Scientist: The target is the Dam-replacing protein HTH domain-containing protein from Propionibacteriales.

Target sequence: MSQLDFTNQVYDYLRTLGEPGDEVISRIKPWLKATYGLDEREAVHARKIAMGRLFARGLIHRVNARGPYVRILG

Starting minibinder: SELFRKADEAFENPRVRRYVEFAEYLYYNFDGPMSYKEVQERLKARGLKVSESAARKFAEALKFLEKVDLEDDIEKESRYMAKATLILAEAAQ

Folding the sequences together gives this model.
């Protein structure tokens, strides 16, 4: 497991913003920086890992043609 | 804005939504710049056969997806995602 793998923690954060079925606009990168003290490069990488895995697991889905606006599935 | 209107309209098309899903697959599963030949190979392995022209559009869209990931300003982030969506809509035609 990568040292920058915060997939479960990112999912838990999204669940503080909404329930399954809800559409949320999240600021995952700022949240990672604030919560884990990551610098910009680390936070970008950690976001990419978490988002990719959450999409692959079917826990989130893209809902529109704009930014990180996702629907919680899981 | 006209950009957002066009992107939102394009995204209503299920084929465009599937192309965005394929682009996200490429973006999240591979690092760094991707040539159109790598795009073709990797999409084919995932069950999507695309022309050279469409593959070049995927490669261009991946550059905008990287900008989406890097941007903190939600307005700028949204503009980059809208651009990627419209490029992929062209690939889906």
């Amino acid at each position: 497991m990568s040292q920058l793998d915060f997939t479960n923690q990112v999912y838990d954060y999204l669940r503080t913003l909404g329930e399954p079925g809800d559409e949320v606009i999240s600021r995952i990168k700022p949240w990672l920086k604030a919560t884990y003290g990551l610098d910009e490069r680390e936070a970008v990488h950690a976001r990419k890992i978490a988002m990719g895995r959450l999409f692959a697991r079917g826990l989130i889905h893209r809902v529109n043609a704009r930014g990180p606006y996702v629907r919680i599935l899981g | 804005s006209e950009l957002f209107r066009k992107a939102d309209e394009a995204f209503e098309n299920p084929r465009v939504r599937r192309y965005v899903e394929f682009a996200e697959y490429l973006y999240y599963n591979f690092d760094g710049p991707m040539s159109y030949k790598e795009v073709q190979e990797r999409l084919k392995a995932r069950g999507l056969k695309v022309s050279e022209s469409a593959a070049r559009k995927f490669a261009e869209a991946l550059k905008f997806l990287e900008k989406v990931d890097l941007e903190d300003d939600i307005e700028k982030e949204s503009r980059y995602m809208a651009k990627a969506t419209l490029i992929l809509a062209e690939a889906a035609q």

Every structure and outcome here is a computed prediction, with no laboratory measurement behind it.

Assess whether alanine in place of the binder's Val20 and Glu21, with asparagine in place of Ala82, damages binding.

Colleague: It does; predicted binding suffers. Originally, Val20 and Glu21 graze the target's Arg62 and His61, and Ala82 makes a backbone hydrogen bond with target Ala65. The variant has no reliable placement on the target, and no one mutation can be blamed.

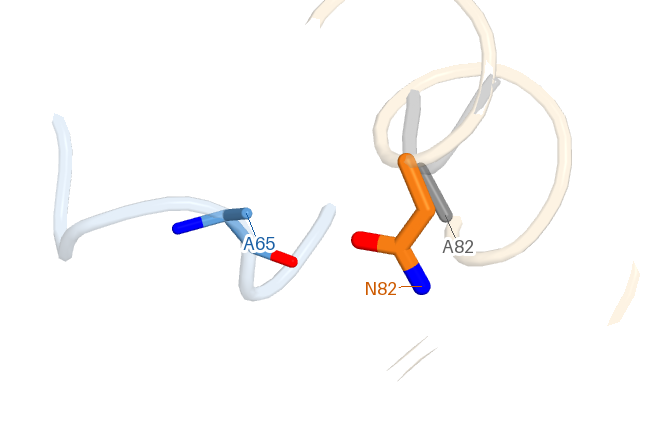
Asparagine in place of Ala82 near target Ala65, with the old side chain gray, the new one orange and the target blue. The close-ups each come from a single predicted structure, whose polar contacts are dashed; the description keeps to bonds found in a majority of the models.

Scientist: Suppose the reference, our best design so far, acquires aspartate in place of Glu24 and glutamine in place of Tyr27. Which way would binding move?

Colleague: Probably nowhere; the prediction stays flat. Asp24 keeps the salt bridge to target Arg62, and Gln27 keeps the backbone hydrogen bond to target Lys48. Both lose their packing, and Ala82 loses its backbone bond, so those contacts seem dispensable. The reference stays.

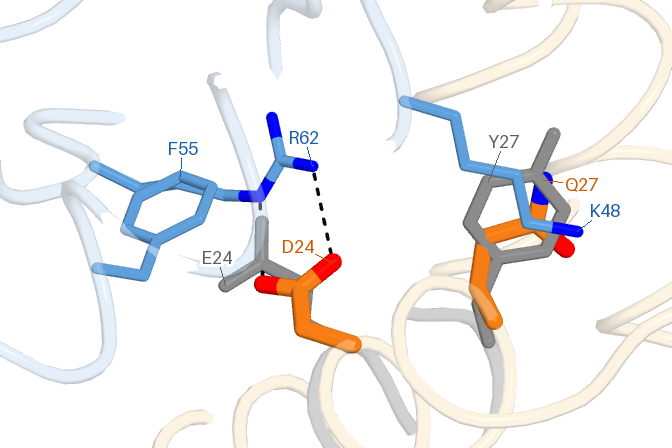
Aspartate in place of Glu24 and glutamine in place of Tyr27, with target Lys48, Phe55 and Arg62.

Scientist: Does aspartate in place of Glu21 bring stronger binding?

Colleague: No, predicted binding weakens sharply, leaving no trustworthy complex. Glu21 only brushes target His61, which hardly explains so large an effect. Aspartate keeps the charge but is less favorable in helices, so it may unsettle the binder's second helix.

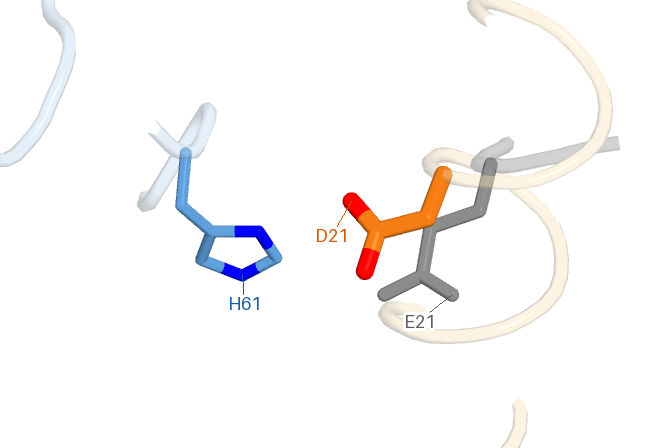
Aspartate in place of Glu21, beside target His61.

Scientist: True or false: aspartate in place of Phe4 and glutamate in place of Phe11 would boost affinity.

Colleague: False; predicted affinity falls steeply, and the binding arrangement becomes uncertain. In the reference's first helix, Phe4 rests against target Arg66 and Phe11 covers the target loop at Val63, Asn64 and Ala65. Small charged groups probably cannot replace that aromatic surface, though either mutation could be responsible.

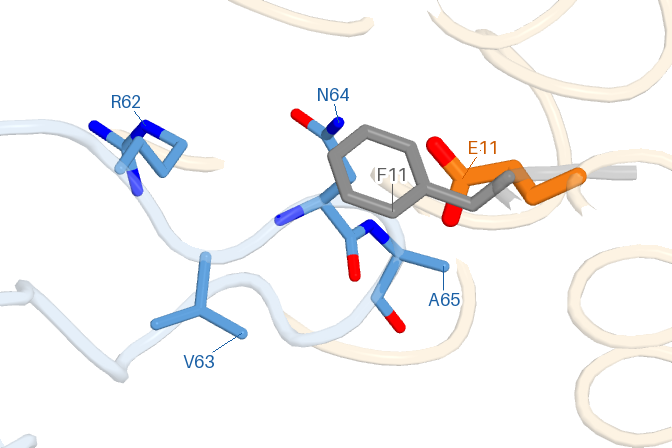
Glutamate in place of Phe11, with target Arg62, Val63, Asn64 and Ala65.

Scientist: Assess whether isoleucine in place of Glu21, leucine in place of Glu24 and alanine in place of Met81 damage binding.

Colleague: They do; predicted binding suffers badly, with no dependable fit. Besides altering the residue near target His61, the variant removes Glu24's charge pairing with target Arg62 and the long Met81 side chain that lies against target Arg62, Ala65 and Arg66. Stripping two partners from Arg62 could be costly, but the effects aren't separated.

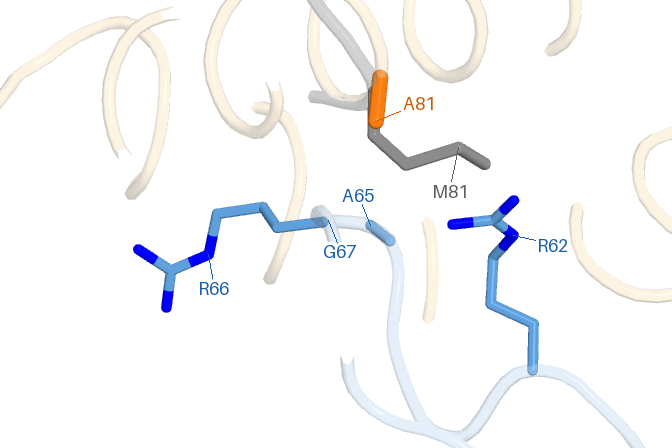
Alanine in place of Met81, with target Arg62, Ala65, Arg66 and Gly67.

Scientist: If the reference acquires lysine in place of Tyr28 and glutamine in place of Asp69, where does binding go?

Colleague: Far downward, most likely, and no convincing complex emerges. Tyr28 normally lies across a target helix at Lys48, Met51, Gly52 and Phe55, while Asp69 makes a salt bridge and a backbone hydrogen bond with target Arg47. Lysine plausibly suits that largely nonpolar patch poorly, bringing positive charge near Lys48, although the glutamine may contribute.

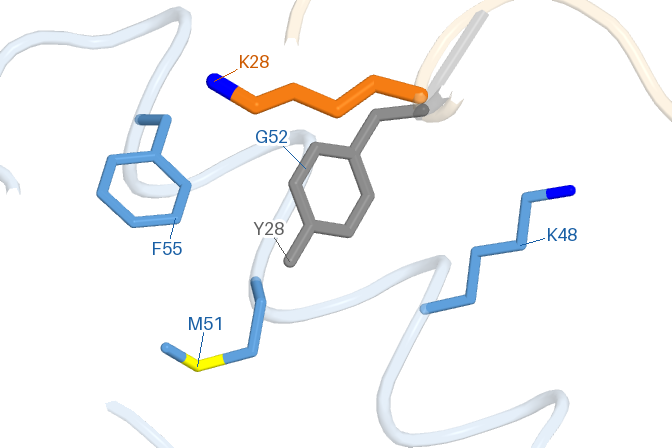
Lysine in place of Tyr28, with target Lys48, Met51, Gly52 and Phe55.

Scientist: Do leucine in place of Asp72 and alanine in place of Ile74 strengthen binding?

Colleague: No, binding is expected to weaken, and the binder's position becomes doubtful. Asp72, in a binder loop, pairs with target Lys29 and makes a backbone hydrogen bond with target Arg27, against which Ile74 leans. Removing Asp72's charge could ease repulsion from target Glu40, but the combined losses apparently matter more.

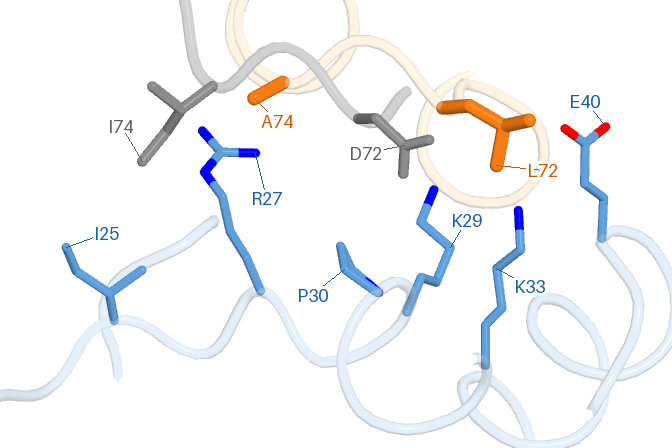
Leucine in place of Asp72 and alanine in place of Ile74, near target Arg27, Lys29 and Glu40.

Scientist: True or false: glutamine in place of Glu77 would raise affinity.

Colleague: False; predicted affinity stays level. Glu77 forms a salt bridge with target Arg47 and sits against Pro68, whereas neutral Gln77 only skims target Gly67 and Pro68. Backbone hydrogen bonds from the binder's Asp72 and Ala82 also disappear. That salt bridge seems to add little, and the starting design remains the reference.

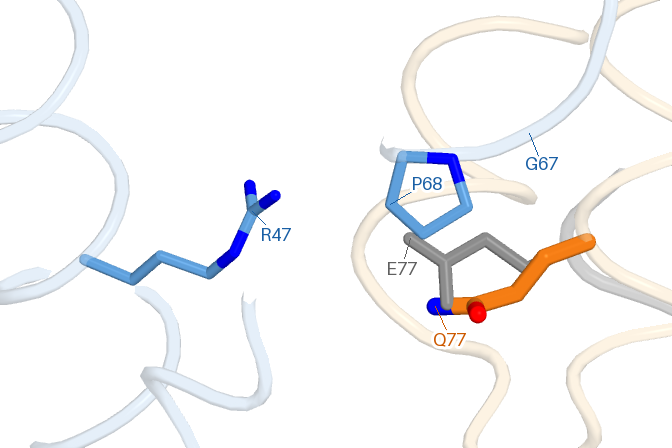
Glutamine in place of Glu77, with target Arg47, Gly67 and Pro68.

Scientist: Assess whether alanine in place of Asp69 damages binding.

Colleague: It doesn't; predicted binding improves, making this the new reference. Ala69, in the fourth helix, only lightly meets target Lys29, Val44 and Arg47. Both Asp69 and Glu77 lose their salt bridges to Arg47, while the binder's Phe11 gains contact with target Arg62. Those contacts don't readily explain the gain; perhaps the small, helix-friendly alanine lets the binder settle better.

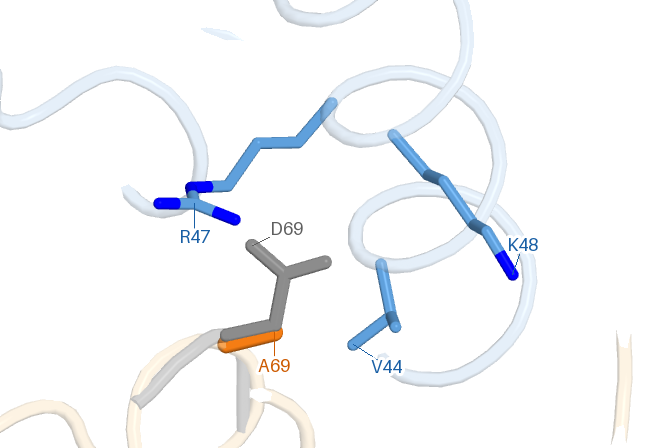
Alanine in place of Asp69, with target Val44, Arg47 and Lys48.

Scientist: Imagine this reference with leucine in place of Ala7, tyrosine in place of Phe11 and isoleucine in place of Glu77. Which way does binding move?

Colleague: Steeply downward, the prediction says, with no credible docking. Beforehand, Ala7 just reaches target Ala65, Phe11 contacts target Arg62, Asn64 and Ala65, and Glu77 lies by target Gly67 and Pro68. Extra bulk at 7 and 11 might crowd that loop, but the isoleucine could also be responsible.

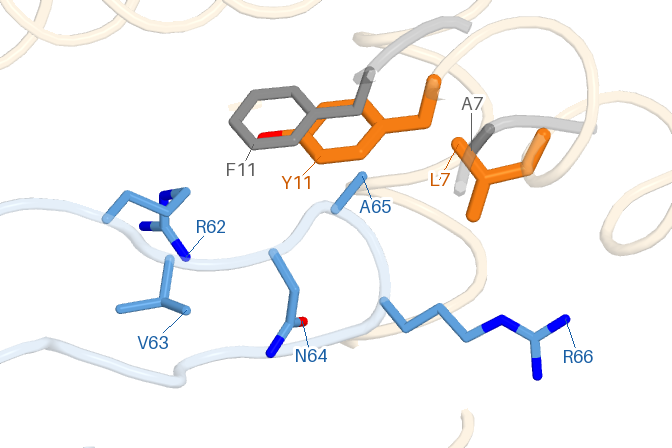
Tyrosine in place of Phe11 and leucine in place of Ala7, beside the target stretch from Arg62 to Arg66.

Scientist: Does tyrosine in place of Phe4 give stronger binding?

Colleague: No, modelled binding weakens. Either ring rests against target Arg66, and the added hydroxyl gains no hydrogen bond to the target. The contacts leave the decline unexplained.

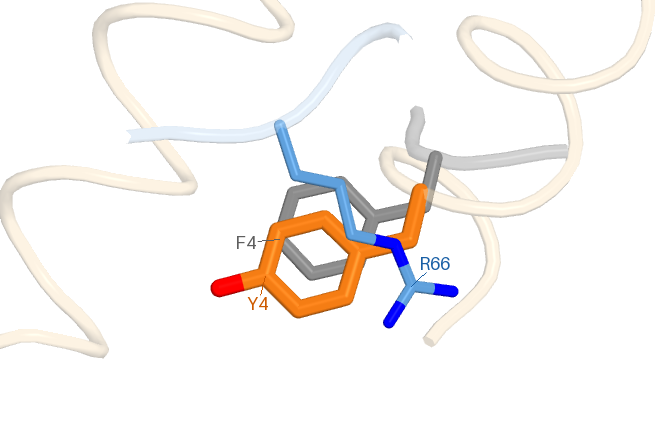
Tyrosine in place of Phe4, beside target Arg66.

Scientist: True or false: serine in place of Phe4 would boost affinity.

Colleague: False; computed affinity holds steady, so the reference is unchanged. Serine hardly reaches target Arg66, but other binder residues adjust. Asp8 gains a hydrogen bond to the backbone of target Ala65 as Thr85 loses one, Phe11 meets target Val63, and Met81 meets Ala65. A ring at position 4 therefore appears optional.

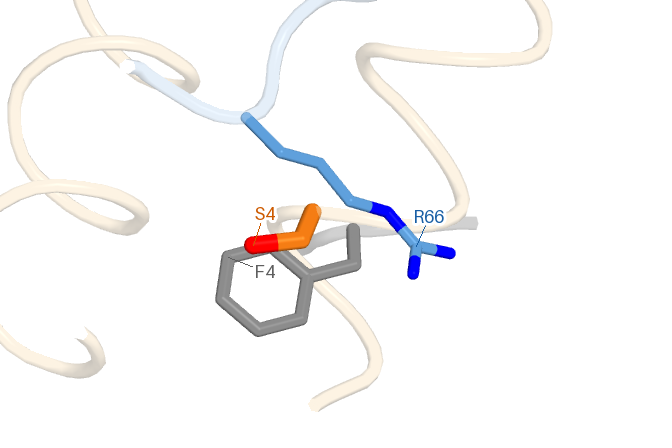
Serine in place of Phe4, beside target Arg66.

Scientist: Assess whether tryptophan in place of Phe11 and aspartate in place of Ser78 damage binding.

Colleague: They don't; predicted binding improves greatly, and both enter the reference. Trp11 keeps phenylalanine's contacts, adds target Val63 and hydrogen-bonds to its backbone, which tryptophan's ring NH makes possible. Ser78 only grazed the target loop, whereas Asp78 lies against its positively charged Arg66 and hydrogen-bonds to the Gly67 backbone. The binder's Met81 gains contact with target Ala65, though Thr85 loses its bond there. The pair seems to grip the loop at both ends, and neither can take sole credit.

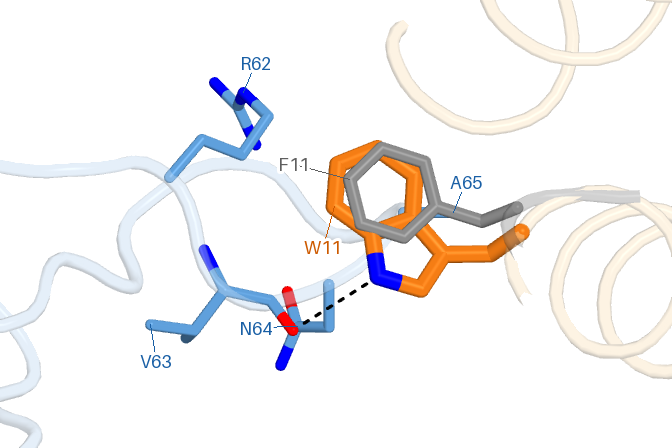
Tryptophan in place of Phe11, with target Arg62, Val63, Asn64 and Ala65.

Scientist: Were the reference to gain glycine in place of Asp31 and glutamine in place of Asp78, where would binding head?

Colleague: Far downward, most likely. Gly31, in a binder loop, gives up the salt bridge to target Lys48. Nearby, the binder's Tyr27 and Phe30 lose their backbone hydrogen bonds to that lysine, and Tyr28 leaves target Phe55. Gln78 touches target Arg66 and Pro68 but lacks the bond to Gly67. Glu77 regains its salt bridge to target Arg47 and Thr85 its bond to Ala65, apparently too little to offset damage at two sites.

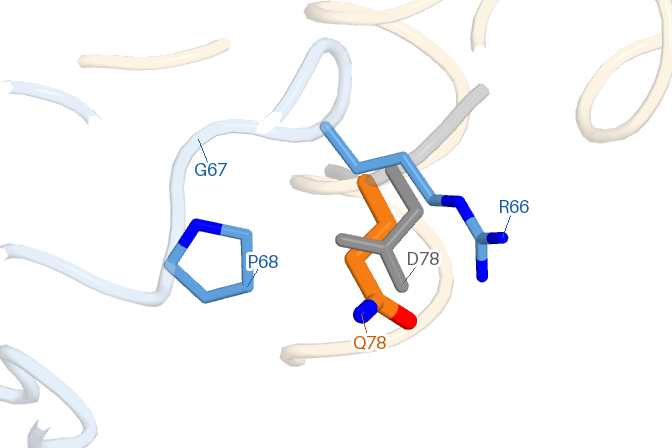
Glutamine in place of Asp78, with target Arg66, Gly67 and Pro68.

Scientist: Does aspartate in place of Asn13 strengthen binding?

Colleague: No; predicted binding roughly matches the reference, which stays. Neither residue in this binder loop makes lasting contact with the target, so the added charge presumably has no partner there.

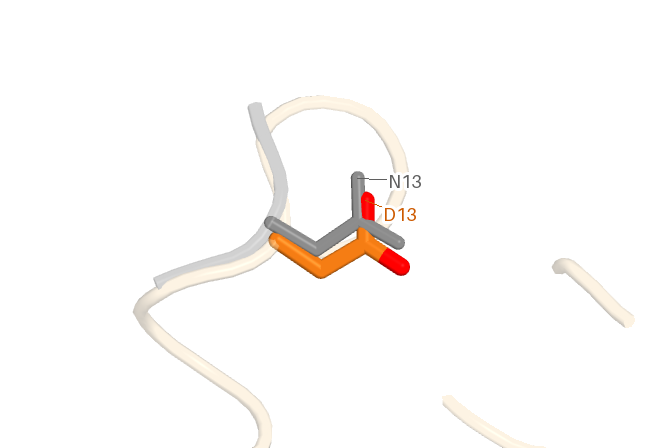
Aspartate in place of Asn13, with no target residue close enough to be drawn.

Scientist: True or false: tyrosine in place of Glu21, phenylalanine in place of Tyr28 and glutamate in place of Leu70 would boost affinity.

Colleague: True, predicted affinity goes up, and all three are kept. Where Glu21 merely brushed target His61, Tyr21 lies against it and hydrogen-bonds to both it and the backbone of target Arg62. Phe28 covers the same patch as tyrosine, suggesting the hydroxyl is unnecessary. Glu70 retains the backbone hydrogen bond to target Lys29 but loses leucine's contact with target Val44. Tyr21's new bonds are a plausible explanation, though no variant isolates them.

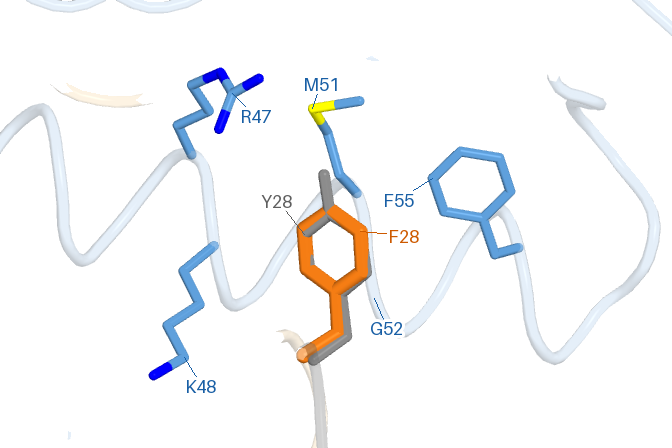
Phenylalanine in place of Tyr28, with target Arg47, Lys48, Met51, Gly52 and Phe55.

Scientist: Which design is best overall?

Colleague: That last variant, which carries Trp11, Tyr21, Phe28, Ala69, Glu70 and Asp78. Its interface is confidently modelled, and it is predicted to bind far better than the start.

Final sequence: SELFRKADEAWENPRVRRYVYFAEYLYFNFDGPMSYKEVQERLKARGLKVSESAARKFAEALKFLEKVAEEDDIEKEDRYMAKATLILAEAAQ

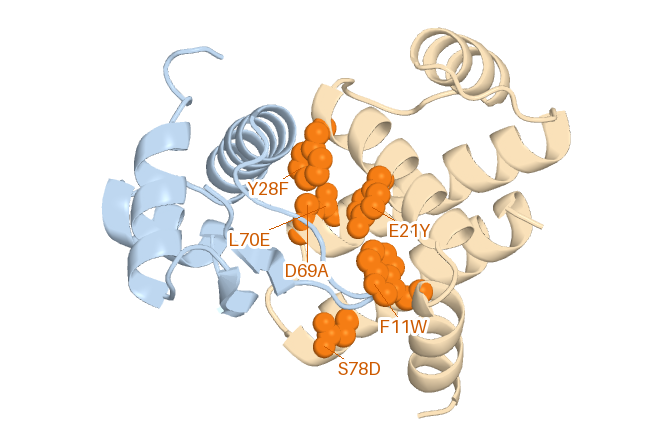
The whole final complex, with the target pale blue, the binder pale orange and side chains that differ from the start as orange spheres.

Scientist: So what does this target want from a binder?

Colleague: The predictions favor a close hold on the target loop from His61 to Pro68. That means aromatics able to hydrogen-bond, specifically tryptophan at binder position 11 and tyrosine at 21, along with aspartate at 78, methionine at 81 and an acid at 24 for target Arg62.

Elsewhere, they favor an aromatic ring at binder position 28 over target Met51, Gly52 and Phe55, and Asp31 beside target Lys48. The binder's Asp72 and Ile74 serve the target's Arg27 and Lys29. Much of this evidence comes from combined mutations, so individual contributions remain uncertain.

Salt bridges to target Arg47 look unnecessary: alanine is preferred over aspartate at binder position 69, and 77 accepts glutamine. Position 4 tolerates serine, 13 aspartate and 27 glutamine. The clearest things to avoid are aspartate at 21 and tyrosine at 4. More tentatively, the predictions disfavor charged replacements for the rings at 11 and 28, shortening 74 or 81, and removing the acids at 24, 31, 72 or 78.